The target was a RiboL-PSP-HEPN domain-containing protein from Burkholderiales.

Target sequence: MTDQEIYNLYLAQSENVRALLKAIDGVVRDINHQIRKGDDFQVSIKTKMLALTYSAWSEAQFVQILYTPNSFSSSEIKKISEEKERQGIARGWRCMLTLASQKIENDEVKKIISQRLTALINLVKIYIEQPATIRNKIAHGQWVRALNSKNTRENARLSSALASLDPVFIEKMVKVHQCLGRIVRDLVQSPKNGFDSWYKKNIENLERYLEDTKDWNLASKTAVLIRKPITRKP

Starting minibinder sequence: MSESLLSSAPGMSDEESFREFKRIAEEFGLNAGRLINLVNAKIQGEDMLPSSDPEIRERLLKAYRRFLEVRERYRRR

Structure prediction before any mutation:
Amino acid sequence: MTDQEIYNLYLAQSENVRALLKAIDGVVRDINHQIRKGDDFQVSIKTKMLALTYSAWSEAQFVQILYTPNSFSSSEIKKISEEKERQGIARGWRCMLTLASQKIENDEVKKIISQRLTALINLVKIYIEQPATIRNKIAHGQWVRALNSKNTRENARLSSALASLDPVFIEKMVKVHQCLGRIVRDLVQSPKNGFDSWYKKNIENLERYLEDTKDWNLASKTAVLIRKPITRKP
Amino acid sequence: MSESLLSSAPGMSDEESFREFKRIAEEFGLNAGRLINLVNAKIQGEDMLPSSDPEIRERLLKAYRRFLEVRERYRRR
Repeated sequence: MTDQEIYNLYLAQSENVRALLKAIDGVVRDINHQIRKGDDFQVSIKTKMLALTYSAWSEAQFVQILYTPNSFSSSEIKKISEEKERQGIARGWRCMLTLASQKIENDEVKKIISQRLTALINLVKIYIEQPATIRNKIAHGQWVRALNSKNTRENARLSSALASLDPVFIEKMVKVHQCLGRIVRDLVQSPKNGFDSWYKKNIENLERYLEDTKDWNLASKTAVLIRKPITRKP
Repeated sequence: MSESLLSSAPGMSDEESFREFKRIAEEFGLNAGRLINLVNAKIQGEDMLPSSDPEIRERLLKAYRRFLEVRERYRRR
């Protein structure tokens, strides 16, 4: 694949990423509206719409990051793509993070990169890998009751997970995915300047965000939103 | 004044924009992908985190402004 072809694909995927992020924002606003109306069924249904829109956005951003111009070689792109196709997007992310970390030329960063990579891979596990099963059920029309992998019985555990799917957690998944993308791009675009305080700052900012929001969920968001003055309209 | 890389403003094909990004990045001693990503982030209205190195950050911002001037010249031709 030529550098020009990679650039053209990057531009195309950037348009998809922008459109899908706007769609995510729109679905979140719709969910907030339904929360204020007390319409629990619509909150649940629109949360599945949010999960689908997030899934599409996540796939688009992965490809956008992969085709960042002058960053990954054609052989690296092929390796990352093959891991993703063979074992799913979480394995693609692990491969991409590993290859990006290997580009660092700064000796100070090399001393700590293994520790940082382990932490990033754990974020992939929690925010990308673990949610994938529910996302796949939703994509196949199992929004209320989930079936087992062969569709021969209900999977009660997954049906319970569908019922408890939290739109606030999906918003956290967006933030984590965006942070991982920034970290990959920072790593591959600054190999000679290696250790960059903004690389470290991105990790620390994400960790602070996750700690500050650890108790933020649909229930606490609902409590905040329903305290606002009610405008009675037909 | 941020503008879309893929703005409807006339003047630049994908091939022309890539050539200009590479030329400008080389002039400023920068990775072209970094300049392209900065322009794209400006389109999205993201707070792009350029390099923590003040010299690299300054060069990136100068290169960004040069690209806007080049894009404007293409639009006027």

All structures and effects on binding described here came from computation, not from experiment.

Round 1 introduced E15L and Q44M into the starting binder, and predicted binding was weaker. E15, in the binder's first helix, had rested against target Q4, and Q44, in the second helix, against target R18. Both substitutions put a hydrophobic side chain beside a polar partner, which may have been a poor match. However, the variant could not be placed reliably on the target, and the two effects could not be separated.

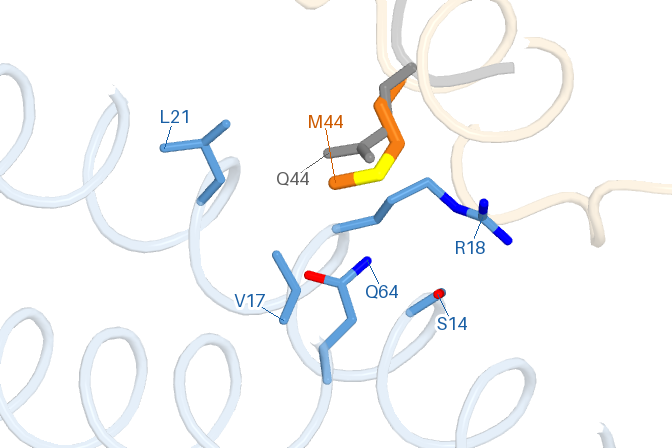
Binder substitution Q44M near target S14, R18 and Q64, with the old side chain in gray, the new one in orange and target residues in blue. Here and below, any dashes link polar atoms that lie close in one sampled model; only those that persist from model to model count as bonds in the text.

Round 2 tested F21W, which was predicted to be very harmful. The phenyl ring of F21, in the first helix, had lain against target Y7, whereas the tryptophan variant had no dependable bound arrangement. Tryptophan is also aromatic, so the likely difficulty was the bulk or shape of its double ring.

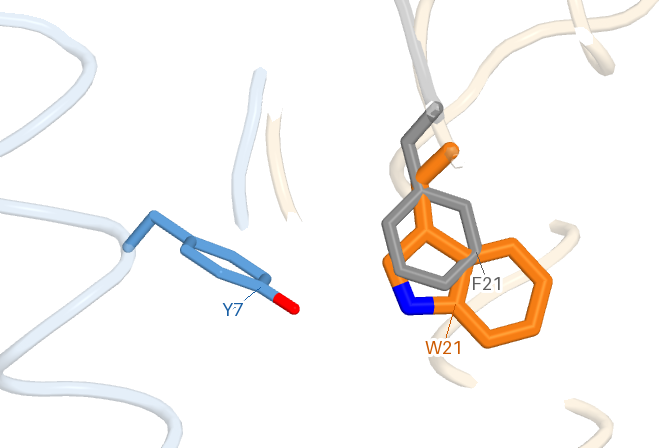
Binder substitution F21W beside target Y7.

In round 3, F21L was expected to hurt binding. Leucine only grazed target Y7, and elsewhere binder N40 lost its hydrogen bond to target R18. A shorter, branched side chain apparently could not supply the reach and flat surface of a ring. Taken with the previous round, this suggested that hydrophobicity alone was not enough at position 21.

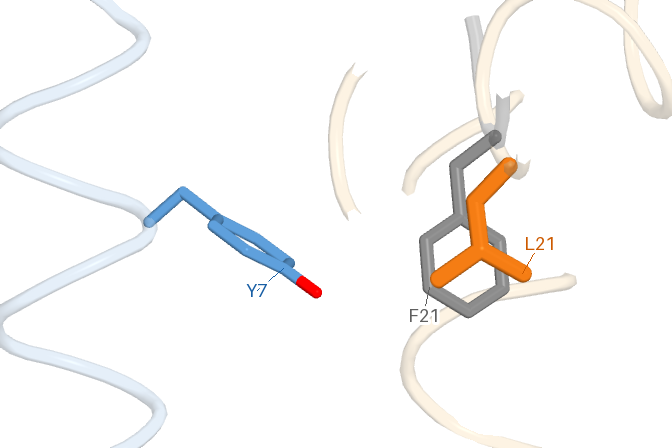
Binder substitution F21L beside target Y7.

Round 4 combined N31M with R57H, and predicted binding was much weaker. N31, in the loop leading into the binder's second helix, had formed a hydrogen bond with the backbone of target N70, while R57, in the third helix, had no consistent contact with the target. Methionine lacks the amide that made this bond, so position 31 was the more obvious suspect. The modelled complex was too uncertain to confirm this, and a contribution from R57H remained possible.

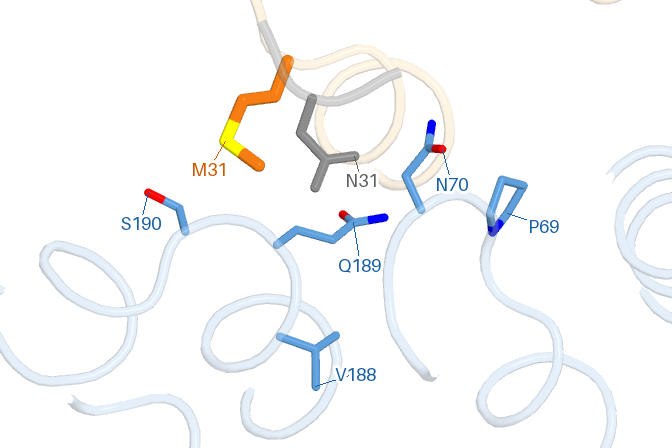
Binder substitution N31M near target P69, N70 and Q189.

N31Q, tested alone in round 5, was predicted to diminish binding sharply. Glutamine retains the amide of asparagine but carries it one carbon farther from the backbone, and even this modest change left the binder without a well-defined position on the target. The contact with target N70 therefore seemed to depend on side-chain length as well as polarity.

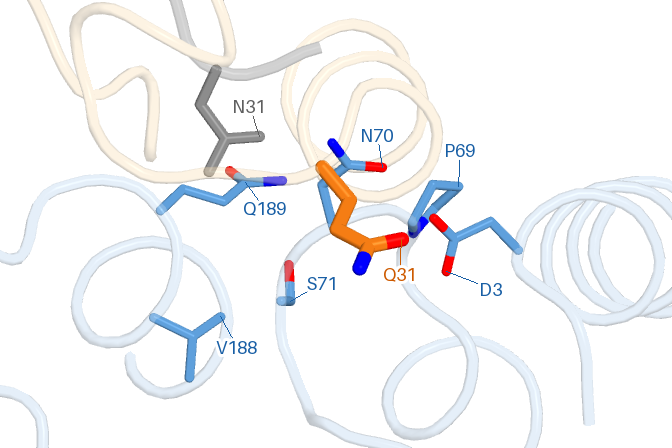
Binder substitution N31Q, with the variant laid onto the earlier design's pose, near target P69, N70 and Q189.

Round 6 paired G33F with S52A and was expected to hurt considerably. The backbone of G33, early in the second helix, had been hydrogen-bonded to target Q189. Binder loop residue S52 had bonded to target S197 and leaned against both it and W198. No trustworthy complex emerged for the variant. A ring in place of glycine could have obstructed a close backbone approach, and alanine lacks the serine hydroxyl, so either change might have been responsible.

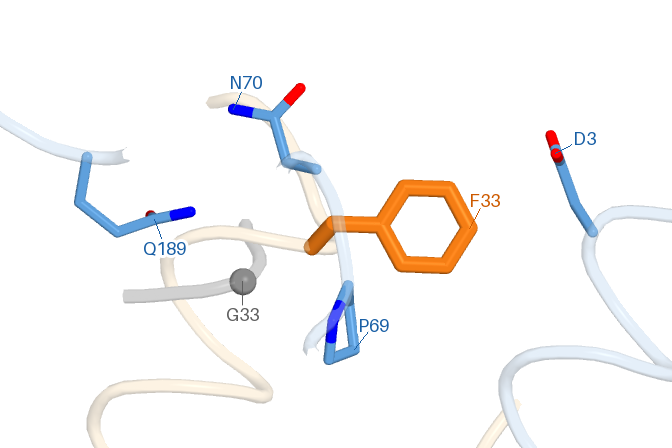
Binder substitution G33F near target P69, N70 and Q189.

With A32G and L49I in round 7, predicted binding was weaker. A32, at the start of the second helix, had made only marginal contact with target N70, and L49, in the following loop, had lain against target W198. Glycine tends to destabilize helices, and isoleucine branches closer to the backbone than leucine. Either could have mattered, but the variant's placement was too doubtful to tell.

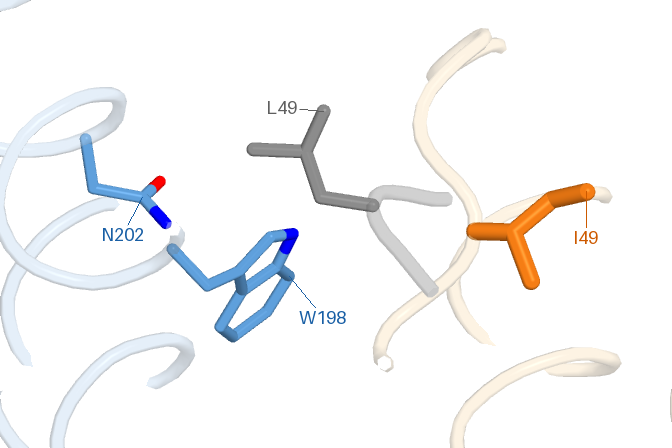
Binder substitution L49I near target W198 and N202.

The substitutions of round 8, S17A and N40H, were together predicted to be harmful. S17, in the first helix, had formed a hydrogen bond with target Y7, which alanine merely brushed. N40, in the second helix, had rested on target Y10 and bonded to Y10, S14 and R18, whereas histidine made only faint contact with target Y10, S14 and Q64. Binder G33 also lost its bond to target Q189, and binder I36 its contact with target Y10. The loss of these polar anchors probably loosened the fit, although the share due to each substitution was unknown.

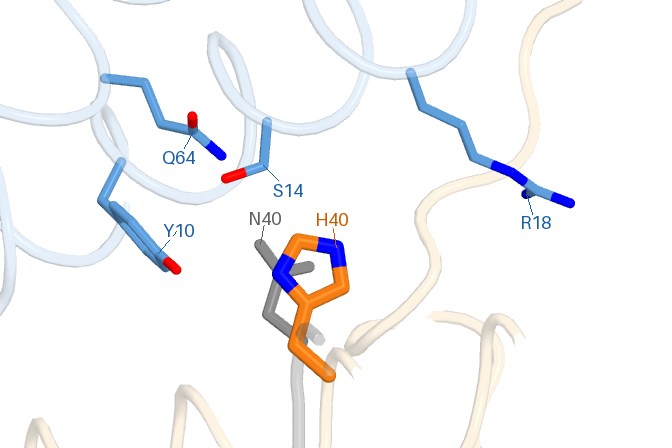
Binder substitution N40H among target Y10, S14, R18 and Q64.

Round 9 brought R34Q and L49P, and predicted binding was essentially unchanged. In the second helix, R34 had been hydrogen-bonded to target S190; glutamine instead lay against target Q189 and bonded to its backbone. Proline preserved the contact between binder position 49 and target W198. Near the binder's N-terminus, L6 gained contacts with target R18 and A19, and S8 gained a hydrogen bond to that arginine. These additions brought no net advantage, and the starting sequence remained the best design so far.

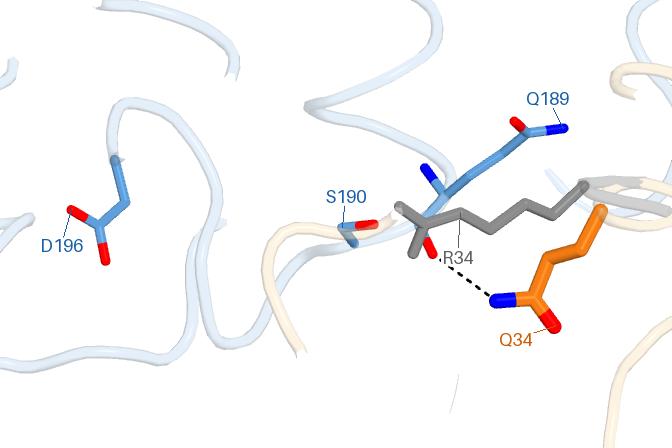
Binder substitution R34Q near target Q189, S190 and D196.

In round 10, D14N and L49K were predicted to boost binding. D14, in the first helix, had touched target L11, and asparagine kept this contact while adding one with target N8. Removing a negative charge may have suited a target helix that carries the acidic D3 and E15. Binder K49 still lay against target W198, presumably through its hydrocarbon stem, and also reached target K201. That placed two positive charges close together, and binder N40 lost its bond to target S14, so the contacts explained the gain only in part. Both substitutions were carried forward.

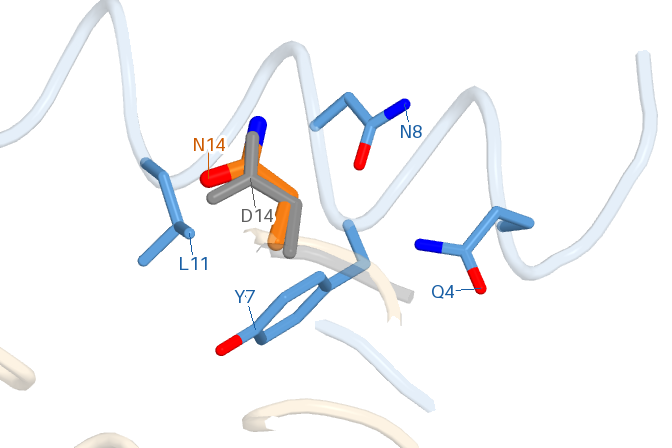
Binder substitution D14N near target Q4, Y7, N8 and L11.

Round 11 added N14A and F18M to this new design, and predicted binding became far weaker. Binder N14 had contacted target N8 and L11, while F18, one helical turn along, had covered target D3, Q4 and Y7. The variant could not be positioned with any certainty. Shortening one side chain and replacing the other's rigid ring with a flexible chain plausibly removed much of the first helix's support, though neither change was tested alone.

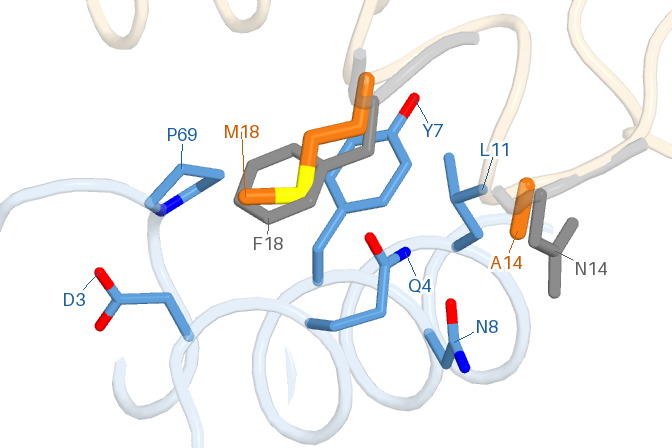
Binder substitutions F18M and N14A near target D3, Q4, Y7, N8 and L11.

The pair tested in round 12, R34L and N37V in the second helix, was predicted to be helpful. In the best design so far, binder R34 had rested against target Q189, and leucine did the same. Binder N37 had formed hydrogen bonds with target Y10 and Q189, which valine exchanged for close contact with target R185 and Q189. Elsewhere, binder N40 regained its bond to target S14, and binder E46 formed a salt bridge with target R185. The hydrocarbon portions of arginine and glutamine can support nonpolar side chains, which may explain why giving up hydrogen bonds was acceptable here. The two substitutions were retained together.

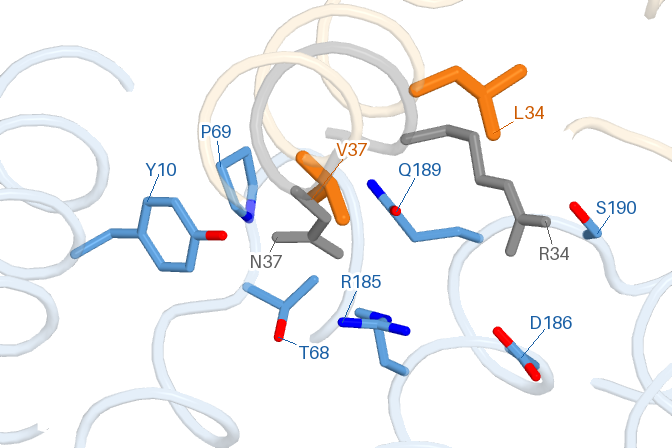
Binder substitutions N37V and R34L near target Y10, R185, Q189 and S190.

Q44T followed in round 13 and was expected to hurt. Threonine still touched target R18, as glutamine had, so the contacts offered no direct explanation. Its shorter reach, or the lower helix propensity of a β-branched residue, might have contributed. Together with the methionine variant of round 1, the result was consistent with a preference for a long, polar side chain at binder position 44.

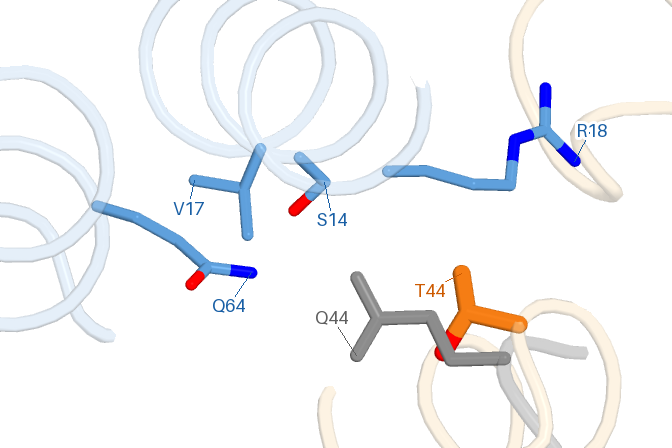
Binder substitution Q44T near target S14, V17, R18 and Q64.

Round 14 examined N31L, for which predicted binding was much weaker. Binder N31 had been nestled against target N70 and hydrogen-bonded to it, and with leucine no convincing complex was obtained. Leucine resembles asparagine in size but has no polar group, whereas glutamine had offered the same amide on a longer chain. This position therefore appeared to need both the short length and the hydrogen-bonding ability of asparagine.

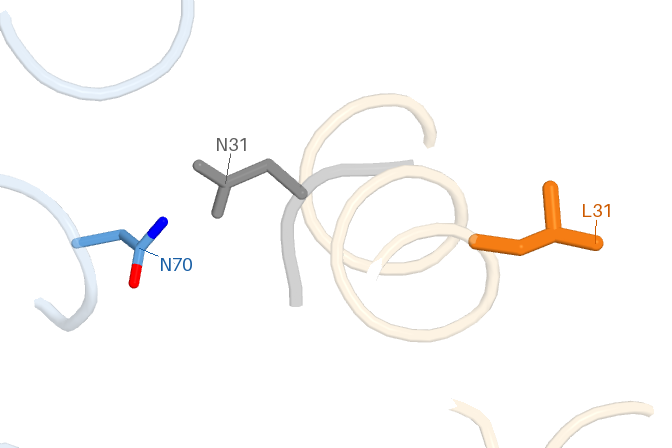
Binder substitution N31L, with the variant laid onto the earlier design's pose, beside target N70.

In round 15, E15Y and E46M were predicted to diminish binding greatly. Tyrosine made fuller contact with target Q4 than binder E15 had. However, methionine at loop position 46 gave up the salt bridge to target R185 and found no lasting partner, and binder V37 lost contact with target Q189. The missing charge pair was a likely cause, although E15Y could not be cleared, since the earlier variant containing E15L had also fared poorly.

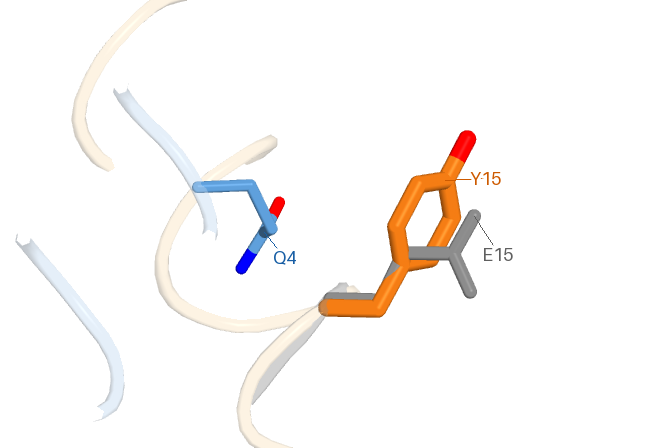
Binder substitution E15Y beside target Q4.

Round 16 tested F21Y, and predicted binding was stronger. Tyrosine lay against target Y7 as phenylalanine had, and the new contacts appeared elsewhere: binder L6 met target A19, binder Q44 formed a hydrogen bond with target Q64, and binder E46 settled against target R182. Unlike tryptophan and leucine, tyrosine preserves the single six-membered ring that seemed to fit this site. Its hydroxyl made no identified bond to the target, so the benefit may have come from a subtle shift in how the binder sat. F21Y was kept.

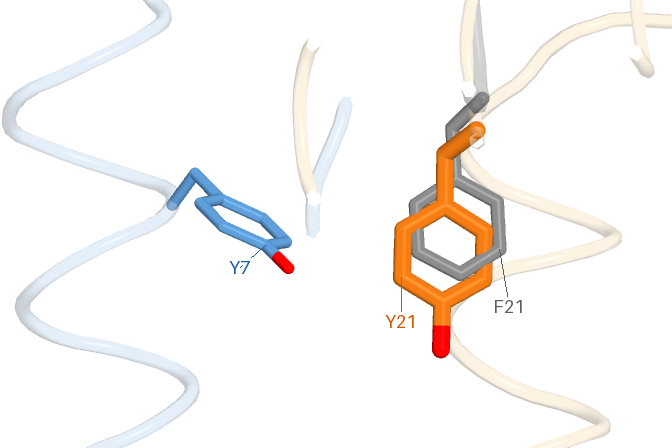
Binder substitution F21Y beside target Y7.

G33E and I43A, combined in round 17, were predicted to be very harmful. Binder G33 had maintained its backbone bond to target Q189, and I43, in the second helix, had leaned on target R18. The variant's binding mode was unresolved. Glutamate may have crowded the space around position 33, as was suspected for phenylalanine, while alanine would offer the arginine less surface. Neither effect was isolated.

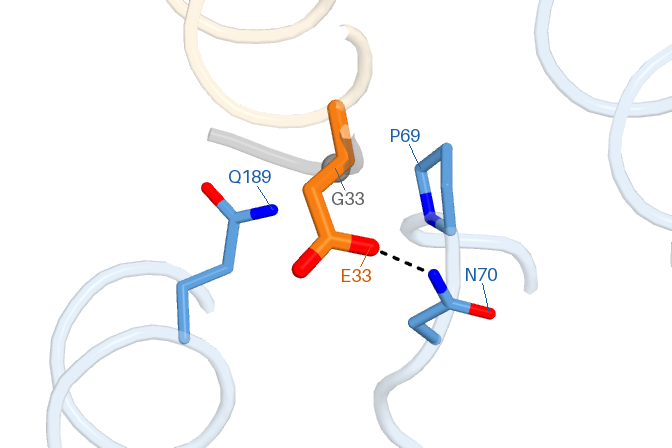
Binder substitution G33E near target P69, N70 and Q189.

The best design overall was that of round 16, which carried D14N, F21Y, R34L, N37V and L49K. Its predicted binding was much stronger than that of the starting binder, and its interface was modelled with confidence.

Final minibinder sequence: MSESLLSSAPGMSNEESFREYKRIAEEFGLNAGLLIVLVNAKIQGEDMKPSSDPEIRERLLKAYRRFLEVRERYRRR

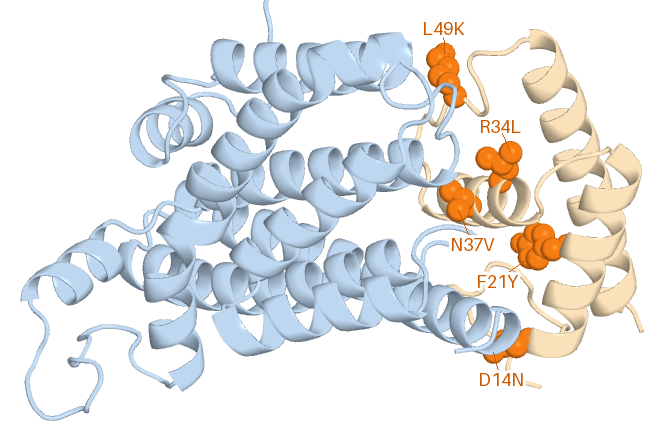
The whole final complex, with the target in pale blue, the binder in pale orange and the side chains that differ from the start as orange spheres.

Overall, the predictions favored a binder whose first helix surrounded target Y7, with a single aromatic ring at position 21, preferably tyrosine, supported by F18 and a hydrogen bond from S17. At the start of the second helix they favored asparagine at 31 against target N70 and, on evidence from paired changes only, glycine at 33 beside target Q189. Farther along, binder I36 covered target Y7, Y10 and P69, while binder N40, I43 and Q44 joined L6 around target R18. Near target R185 and Q189, the preferred combination was nonpolar L34 and V37 with an acidic E46. Neutral N14 beside target N8 and K49 against target W198 were likewise favored as a pair.

The clearest changes to avoid, according to the predictions, were tryptophan or leucine at binder position 21, a longer or nonpolar side chain at 31, and threonine at 44. Large residues at 33, loss of the ring at 18, and removal of the polar contacts at 17, 40 and 46 also appeared unfavorable, although each was seen only alongside another substitution.